# Fitting a minibinder to a polyketide synthase carrier domain

A protein surface that mixes small hydrophobic patches with charged and polar groups poses an awkward chemical problem. Covering the greasy parts is favorable, but any polar group stripped of water along the way needs a new partner. The target here offered such a surface, with leucines and valines lying among arginines, amides and a serine. It was the carrier domain of phenolphthiocerol/phthiocerol polyketide synthase subunit C from Mycobacterium tuberculosis.

Target sequence: RAVTERMCARIAAVMGYTDQSTVEPAVPLDKPLTELGLDSLMAVRIRNGARADFGVEPPVALILQGASLHDLTADLMRQL

Starting minibinder, 92 residues: SNPNEPTEEEIEELAENGDKYIDEFEDALEAYEESKEDSESSEEIARKIRGYSRVVKMIIKTLEKFSKDDELAEKFARALKRKFDRVVRKHQ

Co-folded model of the target and the binder:
């Protein structure tokens, strides 16, 4: 749960989302990040941020192939 | 730092991932050629082929975007394109 929130904050920062809503998460939990405008540089930055934040990294291909925040959090939890 | 300008390390990481995923793409093509008698296994492998092909193309496109201002990005984009095209031709 804390991992999900930390990942959400990281992804929002990398993708340039503004924190305008307190009703919904900035990054939808179940929507593929590629549908939100993710590119390859963002994917590398998300992977590097996860390494900095948690000491483990999701594969770049996972992110680029349509992983959601939920999918990335699940991958990170498996590695922790 | 400027979120639109990749660092040299990030460009190198893109290239490394591109190279790795071309290898995975080729491995999947070879597996597909060996699995044609099992339709369910063949479809799973075909999905991998499409997924890795897409990932490689996305990485190359990103490196090409930066190549006009970055010689390293240009060098890696050309190398990845050459390698990817060679794998495609080999398995056609």
């Amino acid at each position: 749960r804390a991992v999900t929130e930390r990942m959400c904050a990281r992804i929002a920062a990398v993708m340039g989302y503004t924190d305008q809503s307190t009703v919904e998460p900035a990054v939808p939990l179940d929507k593929p990040l590629t549908e939100l405008g993710l590119d390859s540089l963002m994917a590398v930055r998300i992977r590097n941020g996860a390494r900095a934040d948690f000491g483990v990294e999701p594969p770049v291909a996972l992110i680029l192939q349509g992983a959601s925040l939920h999918d990335l959090t699940a991958d990170l939890m498996r590695q922790l | 730092s400027n979120p639109n300008e990749p660092t040299e390390e990030e460009i190198e990481e893109l290239a490394e991932n591109g190279d790795k995923y071309i290898d995975e793409f080729e491995d999947a093509l070879e597996a597909y050629e060996e699995s044609k008698e099992d339709s369910e296994s063949s479809e799973e492998i075909a999905r991998k082929i499409r997924g890795y092909s897409r990932v490689v193309k996305m990485i190359i496109k990103t490196l090409e975007k930066f190549s006009k201002d970055d010689e390293l990005a240009e060098k890696f984009a050309r190398a990845l394109k050459r390698k990817f095209d060679r794998v495609v031709r080999k398995h056609q």

A script chose the mutations and applied them to the running best, which at first was the starting design. All structures and binding outcomes were computed predictions, not measurements.

## 1. L14F

L14, in the binder's first helix, rested against target S40 and V44. With L14F, predicted affinity fell sharply, and no reliable bound arrangement emerged. Phenylalanine is also hydrophobic, but its larger, rigid ring probably did not fit the space that leucine filled.

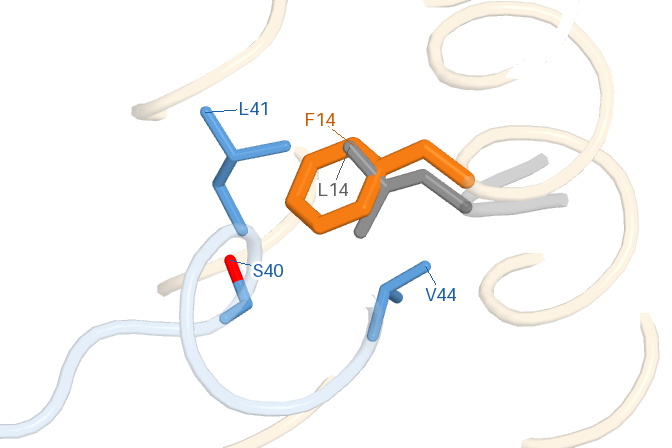
L14F beside target S40, L41 and V44, with the old side chain in gray, the new one in orange and target residues in blue. Only one of the repeated predictions is pictured each time, with dashes for its possible hydrogen bonds; only those that persist from model to model count as bonds in the text.

## 2. Y21W/G51D

Binder Y21, in helix 1, lay against target A61 and hydrogen-bonded to its backbone, while binder G51, in helix 2, grazed target Q65. The prediction was that Y21W/G51D greatly weakened binding. The complex could not be modelled with confidence. Either the bulky indole or the new carboxylate could have been responsible.

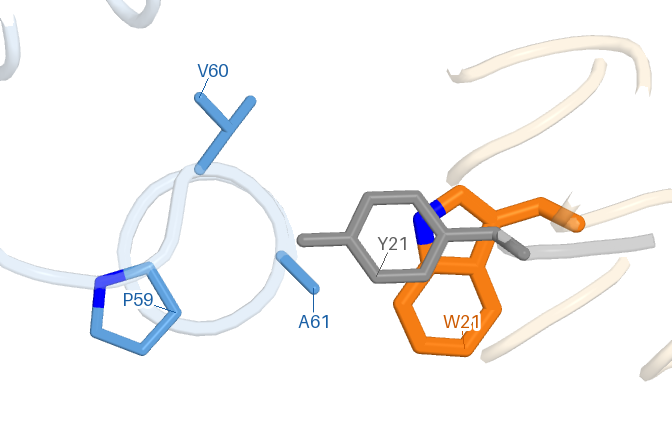
Y21W near target P59, V60 and A61.

## 3. E10F

Binder E10, in helix 1, leaned on target L41 and R45 and formed a salt bridge with that arginine. Judged against the running best, E10F conferred greatly diminished predicted binding. The binder's placement became uncertain, plausibly because the ring added bulk while leaving the arginine without its charge partner.

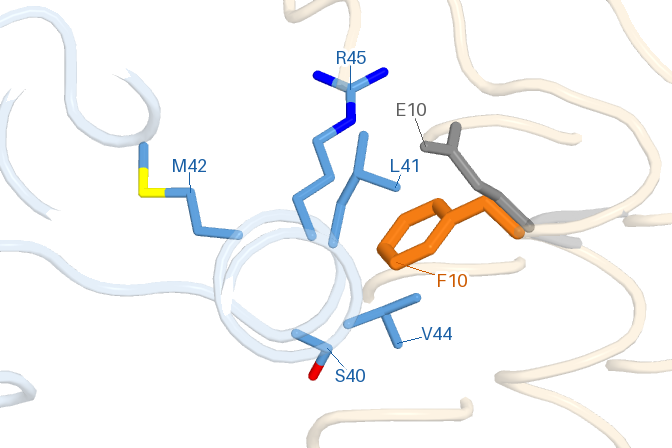
E10F laid onto the earlier design's pose, among target S40, L41, M42, V44 and R45.

## 4. E10D/Y21Q

This variant changed both the glutamate paired with target R45 and the tyrosine covering target A61. With E10D/Y21Q built in, the target was expected to find the binder a looser partner. Binder D10 kept the salt bridge and the contact with target L41 but no longer lay against R45. Binder Q21 only brushed target A61, without the hydrogen bond. Either loss could have mattered.

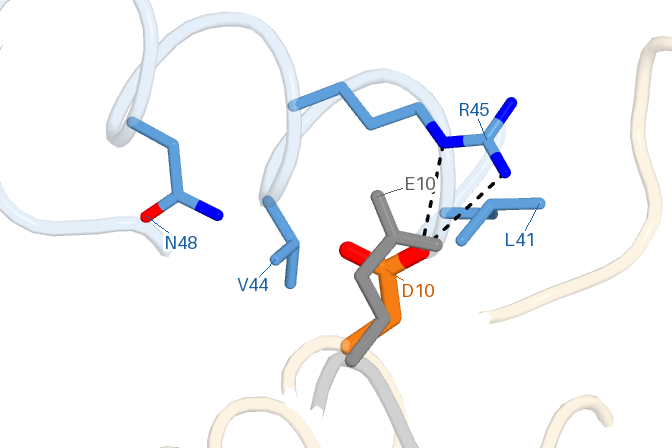
E10D with target L41, V44, R45 and N48.

## 5. P3E/M58L

Binder P3, in the N-terminal loop, made a backbone hydrogen bond to target R45. Binder M58, in helix 2, made one to target S40 and sat against target L64. P3E/M58L appeared inconsequential for predicted binding and was not kept. E3 preserved its bond, as a backbone contact often allows, while L58 only skimmed methionine's former partners. That looser fit seemed tolerable, at least in this combination.

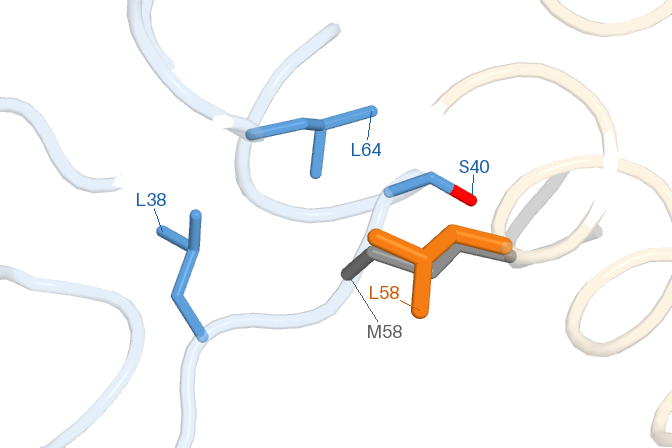
M58L near target L38, S40 and L64.

## 6. I59R

Binder I59, in helix 2, had only glancing contact with target S40 and L64. When the binder was modified through I59R, its computed affinity fell steeply, leaving no trustworthy model of the complex. Arginine may have forced a long, charged side chain into a sheltered space, or disturbed the binder's own core.

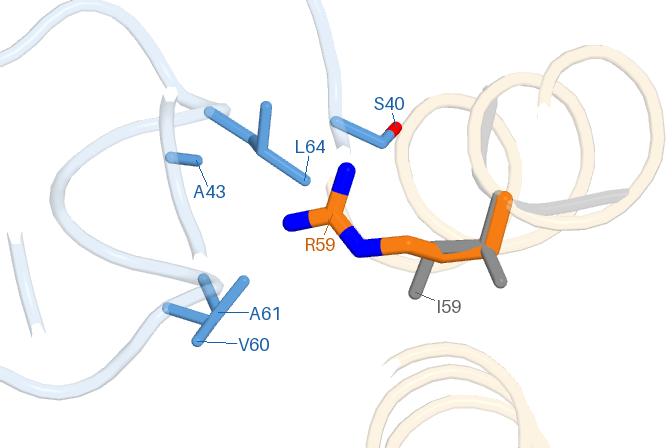
I59R laid onto the earlier design's pose, with target S40, A43, V60, A61 and L64.

## 7. Y52S

Binder Y52, also in helix 2, lightly brushed target A61 and Q65. The expectation from modelling was that Y52S weakened binding. S52 retained only the faint Q65 contact, although binder I59 gained a backbone hydrogen bond to target S40. These contacts did not readily explain the decline; perhaps the ring had braced the binder's helices.

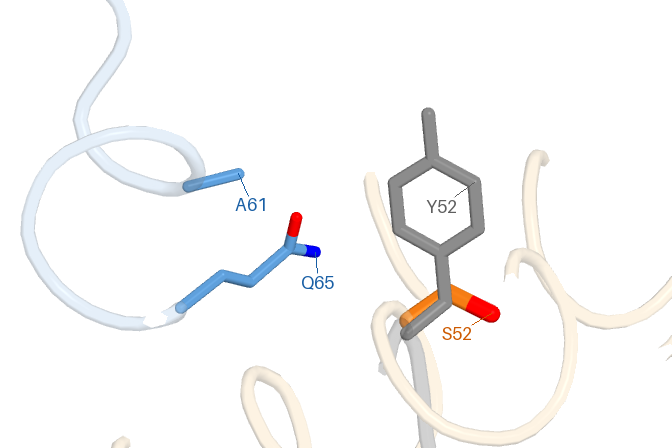
Y52S beside target A61 and Q65.

## 8. Y21F

Y21F removed just the hydroxyl from the binder tyrosine that hydrogen-bonded to the backbone of target A61. Compared with the running best, it conferred diminished predicted binding. The ring still met A61, but the bond was gone. Binder V55 also lost its contacts with target A61 and Q65, and binder I59 replaced M58 against target L64. The hydroxyl therefore seemed to help position the wider interface.

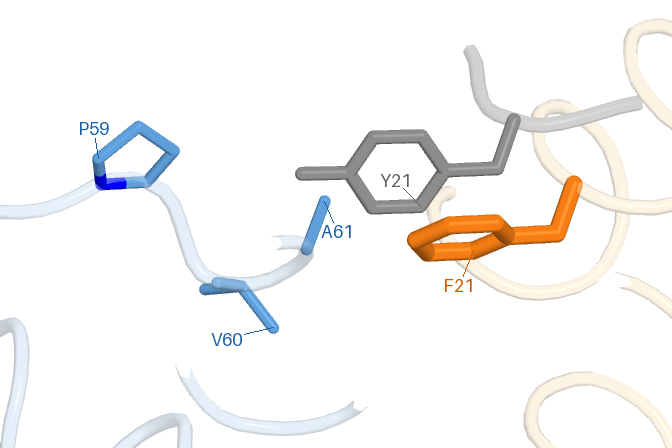
Y21F alongside target P59, V60 and A61.

## 9. E10K/V55A

Binder E10 paired with target R45, while binder V55, in helix 2, nestled among target A61, L64 and Q65. With E10K/V55A engineered in, the binder was predicted to be a far looser partner, and no convincing docking was found. Lysine would have faced a like charge and alanine would have covered less hydrophobic surface, but their effects could not be separated.

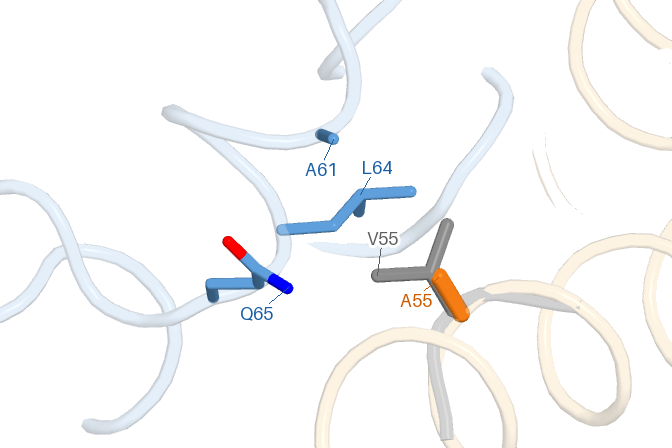
V55A laid onto the earlier design's pose, facing target A61, L64 and Q65.

## 10. G51P

Binder G51 lay just within reach of target Q65. G51P appeared highly detrimental to modelled binding. No dependable bound structure resulted. Proline lacks a backbone NH and adds a rigid ring, so it may have distorted helix 2 or crowded the target.

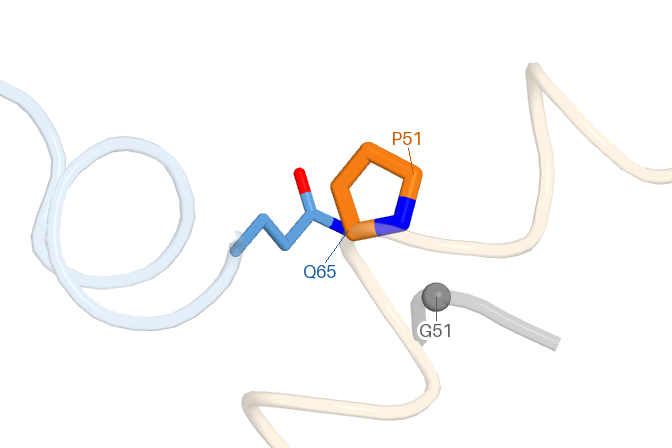
G51P laid onto the earlier design's pose, next to target Q65.

## 11. N2P

Binder N2, in the N-terminal loop, made marginal contact with target R45. Through N2P, the binder's predicted affinity rose, and this variant became the running best. P2 had no persistent target contact, so direct interactions did not explain the gain. A proline next to binder P3 may have stiffened the loop in a useful shape.

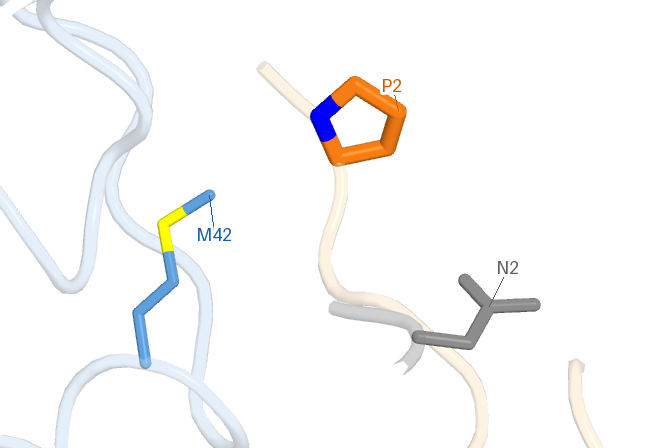
N2P near target M42, with the old binder laid onto the new pose.

## 12. E13Q

In the running best, binder E13 in helix 1 touched target V44, hydrogen-bonded to target N48 and formed a salt bridge with target R47. The prediction was that E13Q strengthened binding, and it was carried forward with N2P. Q13 kept the V44 contact and the N48 bond while giving up the salt bridge. A neutral amide may have been cheaper to partly bury beside valine than a carboxylate.

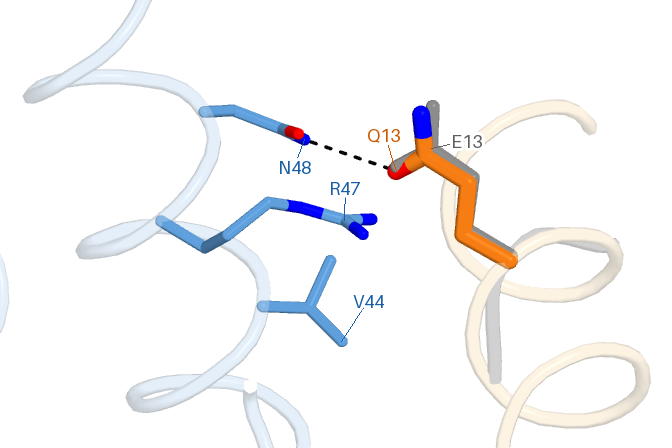
E13Q among target V44, R47 and N48.

## 13. P3E/N4V

In the binder's loop, P3 made its backbone hydrogen bond to target R45, and N4 grazed target L41. Judged against the running best, P3E/N4V conferred essentially no change in computed binding and was set aside. E3 lost regular contact with the target, but V4 took over the backbone bond to R45. The loop apparently had more than one way to satisfy this arginine.

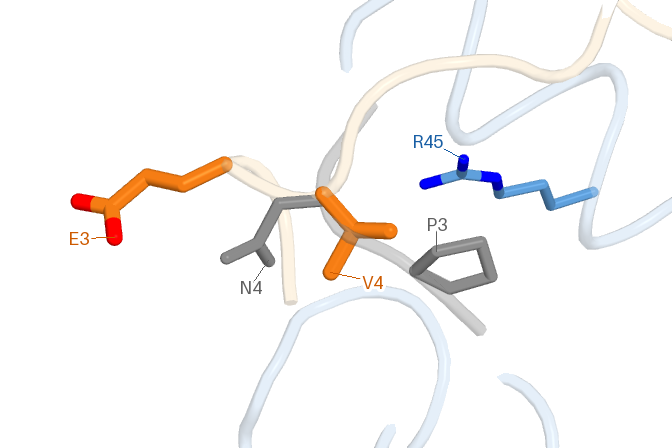
P3E/N4V beside target R45.

## 14. N17Q/E74K

Binder N17, in helix 1, rested on target V60, whereas binder E74, in helix 3, had no lasting target contact. With N17Q/E74K installed, the target was expected to find a tighter partner, and both mutations joined the running best. Q17 still met V60, and K74 stayed out of contact, so the cause was unclear. Glutamine's extra reach or a changed charge balance within the binder could have contributed.

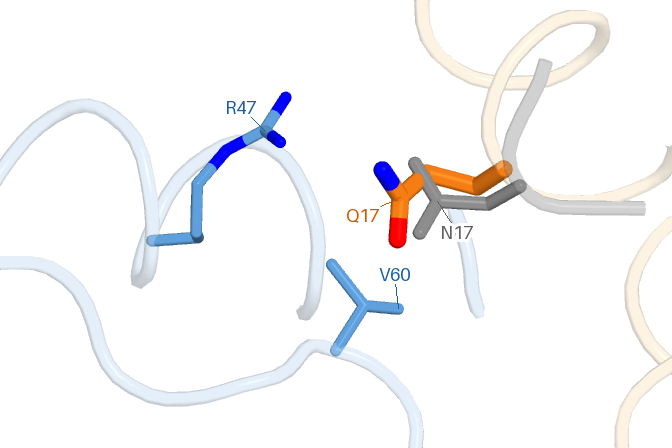
N17Q near target R47 and V60.

## 15. Y21I

Binder Y21 still covered target A61 and bonded to its backbone. Y21I appeared detrimental to predicted binding. Isoleucine kept the nonpolar contact but could not supply the bond. Binder G51 lost a backbone hydrogen bond to target Q65, binder V55 lost touch with target A61, and binder I59 again replaced M58 against target L64. As with phenylalanine, hydrophobic contact alone seemed insufficient to preserve the alignment.

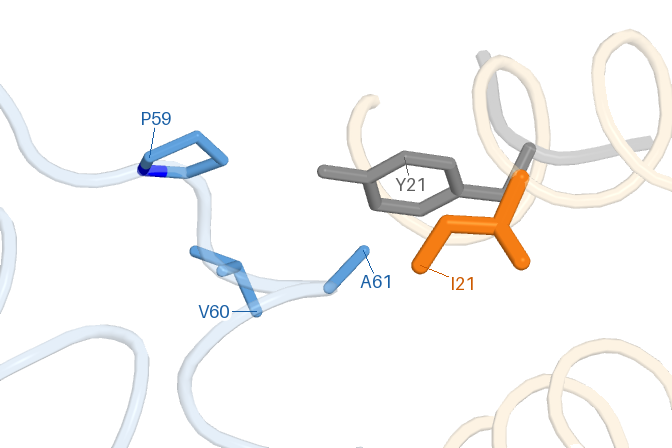
Y21I with target P59, V60 and A61.

## 16. N4E/K65R

Binder N4 skimmed target L41 and R45, and binder K65, in helix 2, only just reached target D39. After modification through N4E/K65R, predicted affinity held about steady, and the running best was retained. E4 remained peripheral, while R65 formed a salt bridge with D39. Competition from water may have limited that bridge's value, or the two mutations may have offset each other.

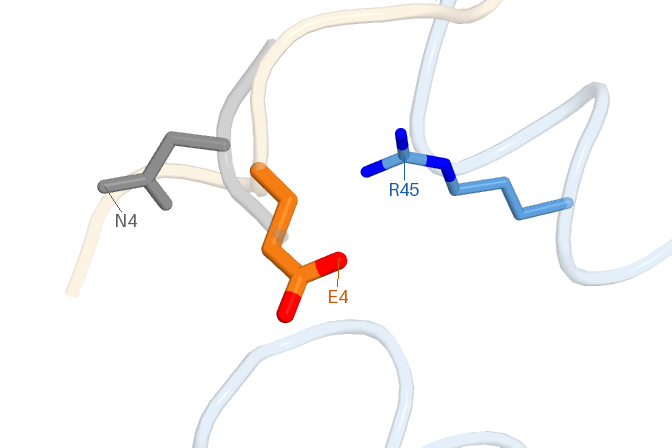
N4E next to target R45.

## The final design and what the target wanted

The overall best was variant 14, carrying N2P/E13Q/N17Q/E74K. Its predicted binding was far better than the starting design's, and its interface was modelled with confidence.

Final sequence: SPPNEPTEEEIEQLAEQGDKYIDEFEDALEAYEESKEDSESSEEIARKIRGYSRVVKMIIKTLEKFSKDDELAKKFARALKRKFDRVVRKHQ

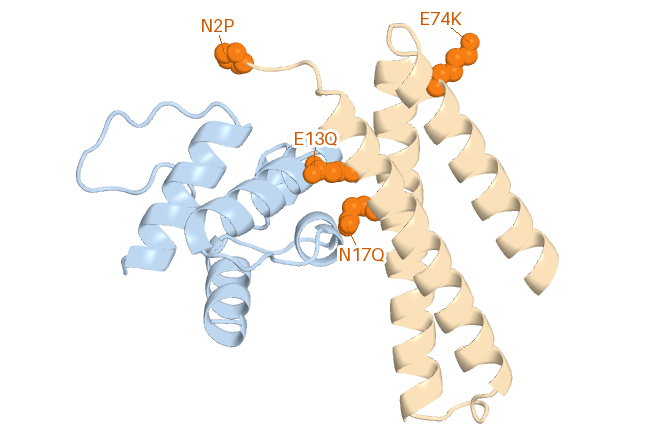
The whole final complex, with the target in pale blue, the binder in pale orange and side chains that differ from the start as orange spheres.

The predictions favored a binder that covered both of the target's hydrophobic patches. Binder P6, L14 and F66 met target L41, with L14 also reaching V44. Binder V55 and M58 lay against target L64, and binder Q17 against target V60. Shape seemed to count, since leucine fared far better than phenylalanine at position 14.

Around those patches, the favored polar groups had specific partners. Binder position 10 did best as glutamate facing target R45, position 13 as a neutral amide bonding to target N48, and position 21 as tyrosine bonding to the backbone of target A61. Backbone bonds from binder P3 and E5 to target R45 and from binder G51 to target Q65, plus a bond from binder T62 to target S40, completed the network. Proline at binder position 2 was also favored, as were Q17 and K74 together.

The predictions argued against aromatic bulk at binder positions 10 and 14, arginine at 59, proline at 51, serine in place of the ring at 52, and losing the tyrosine hydroxyl at 21. Nor did they reward salt bridges for their own sake: they favored snug side chains with well-placed hydrogen bonds.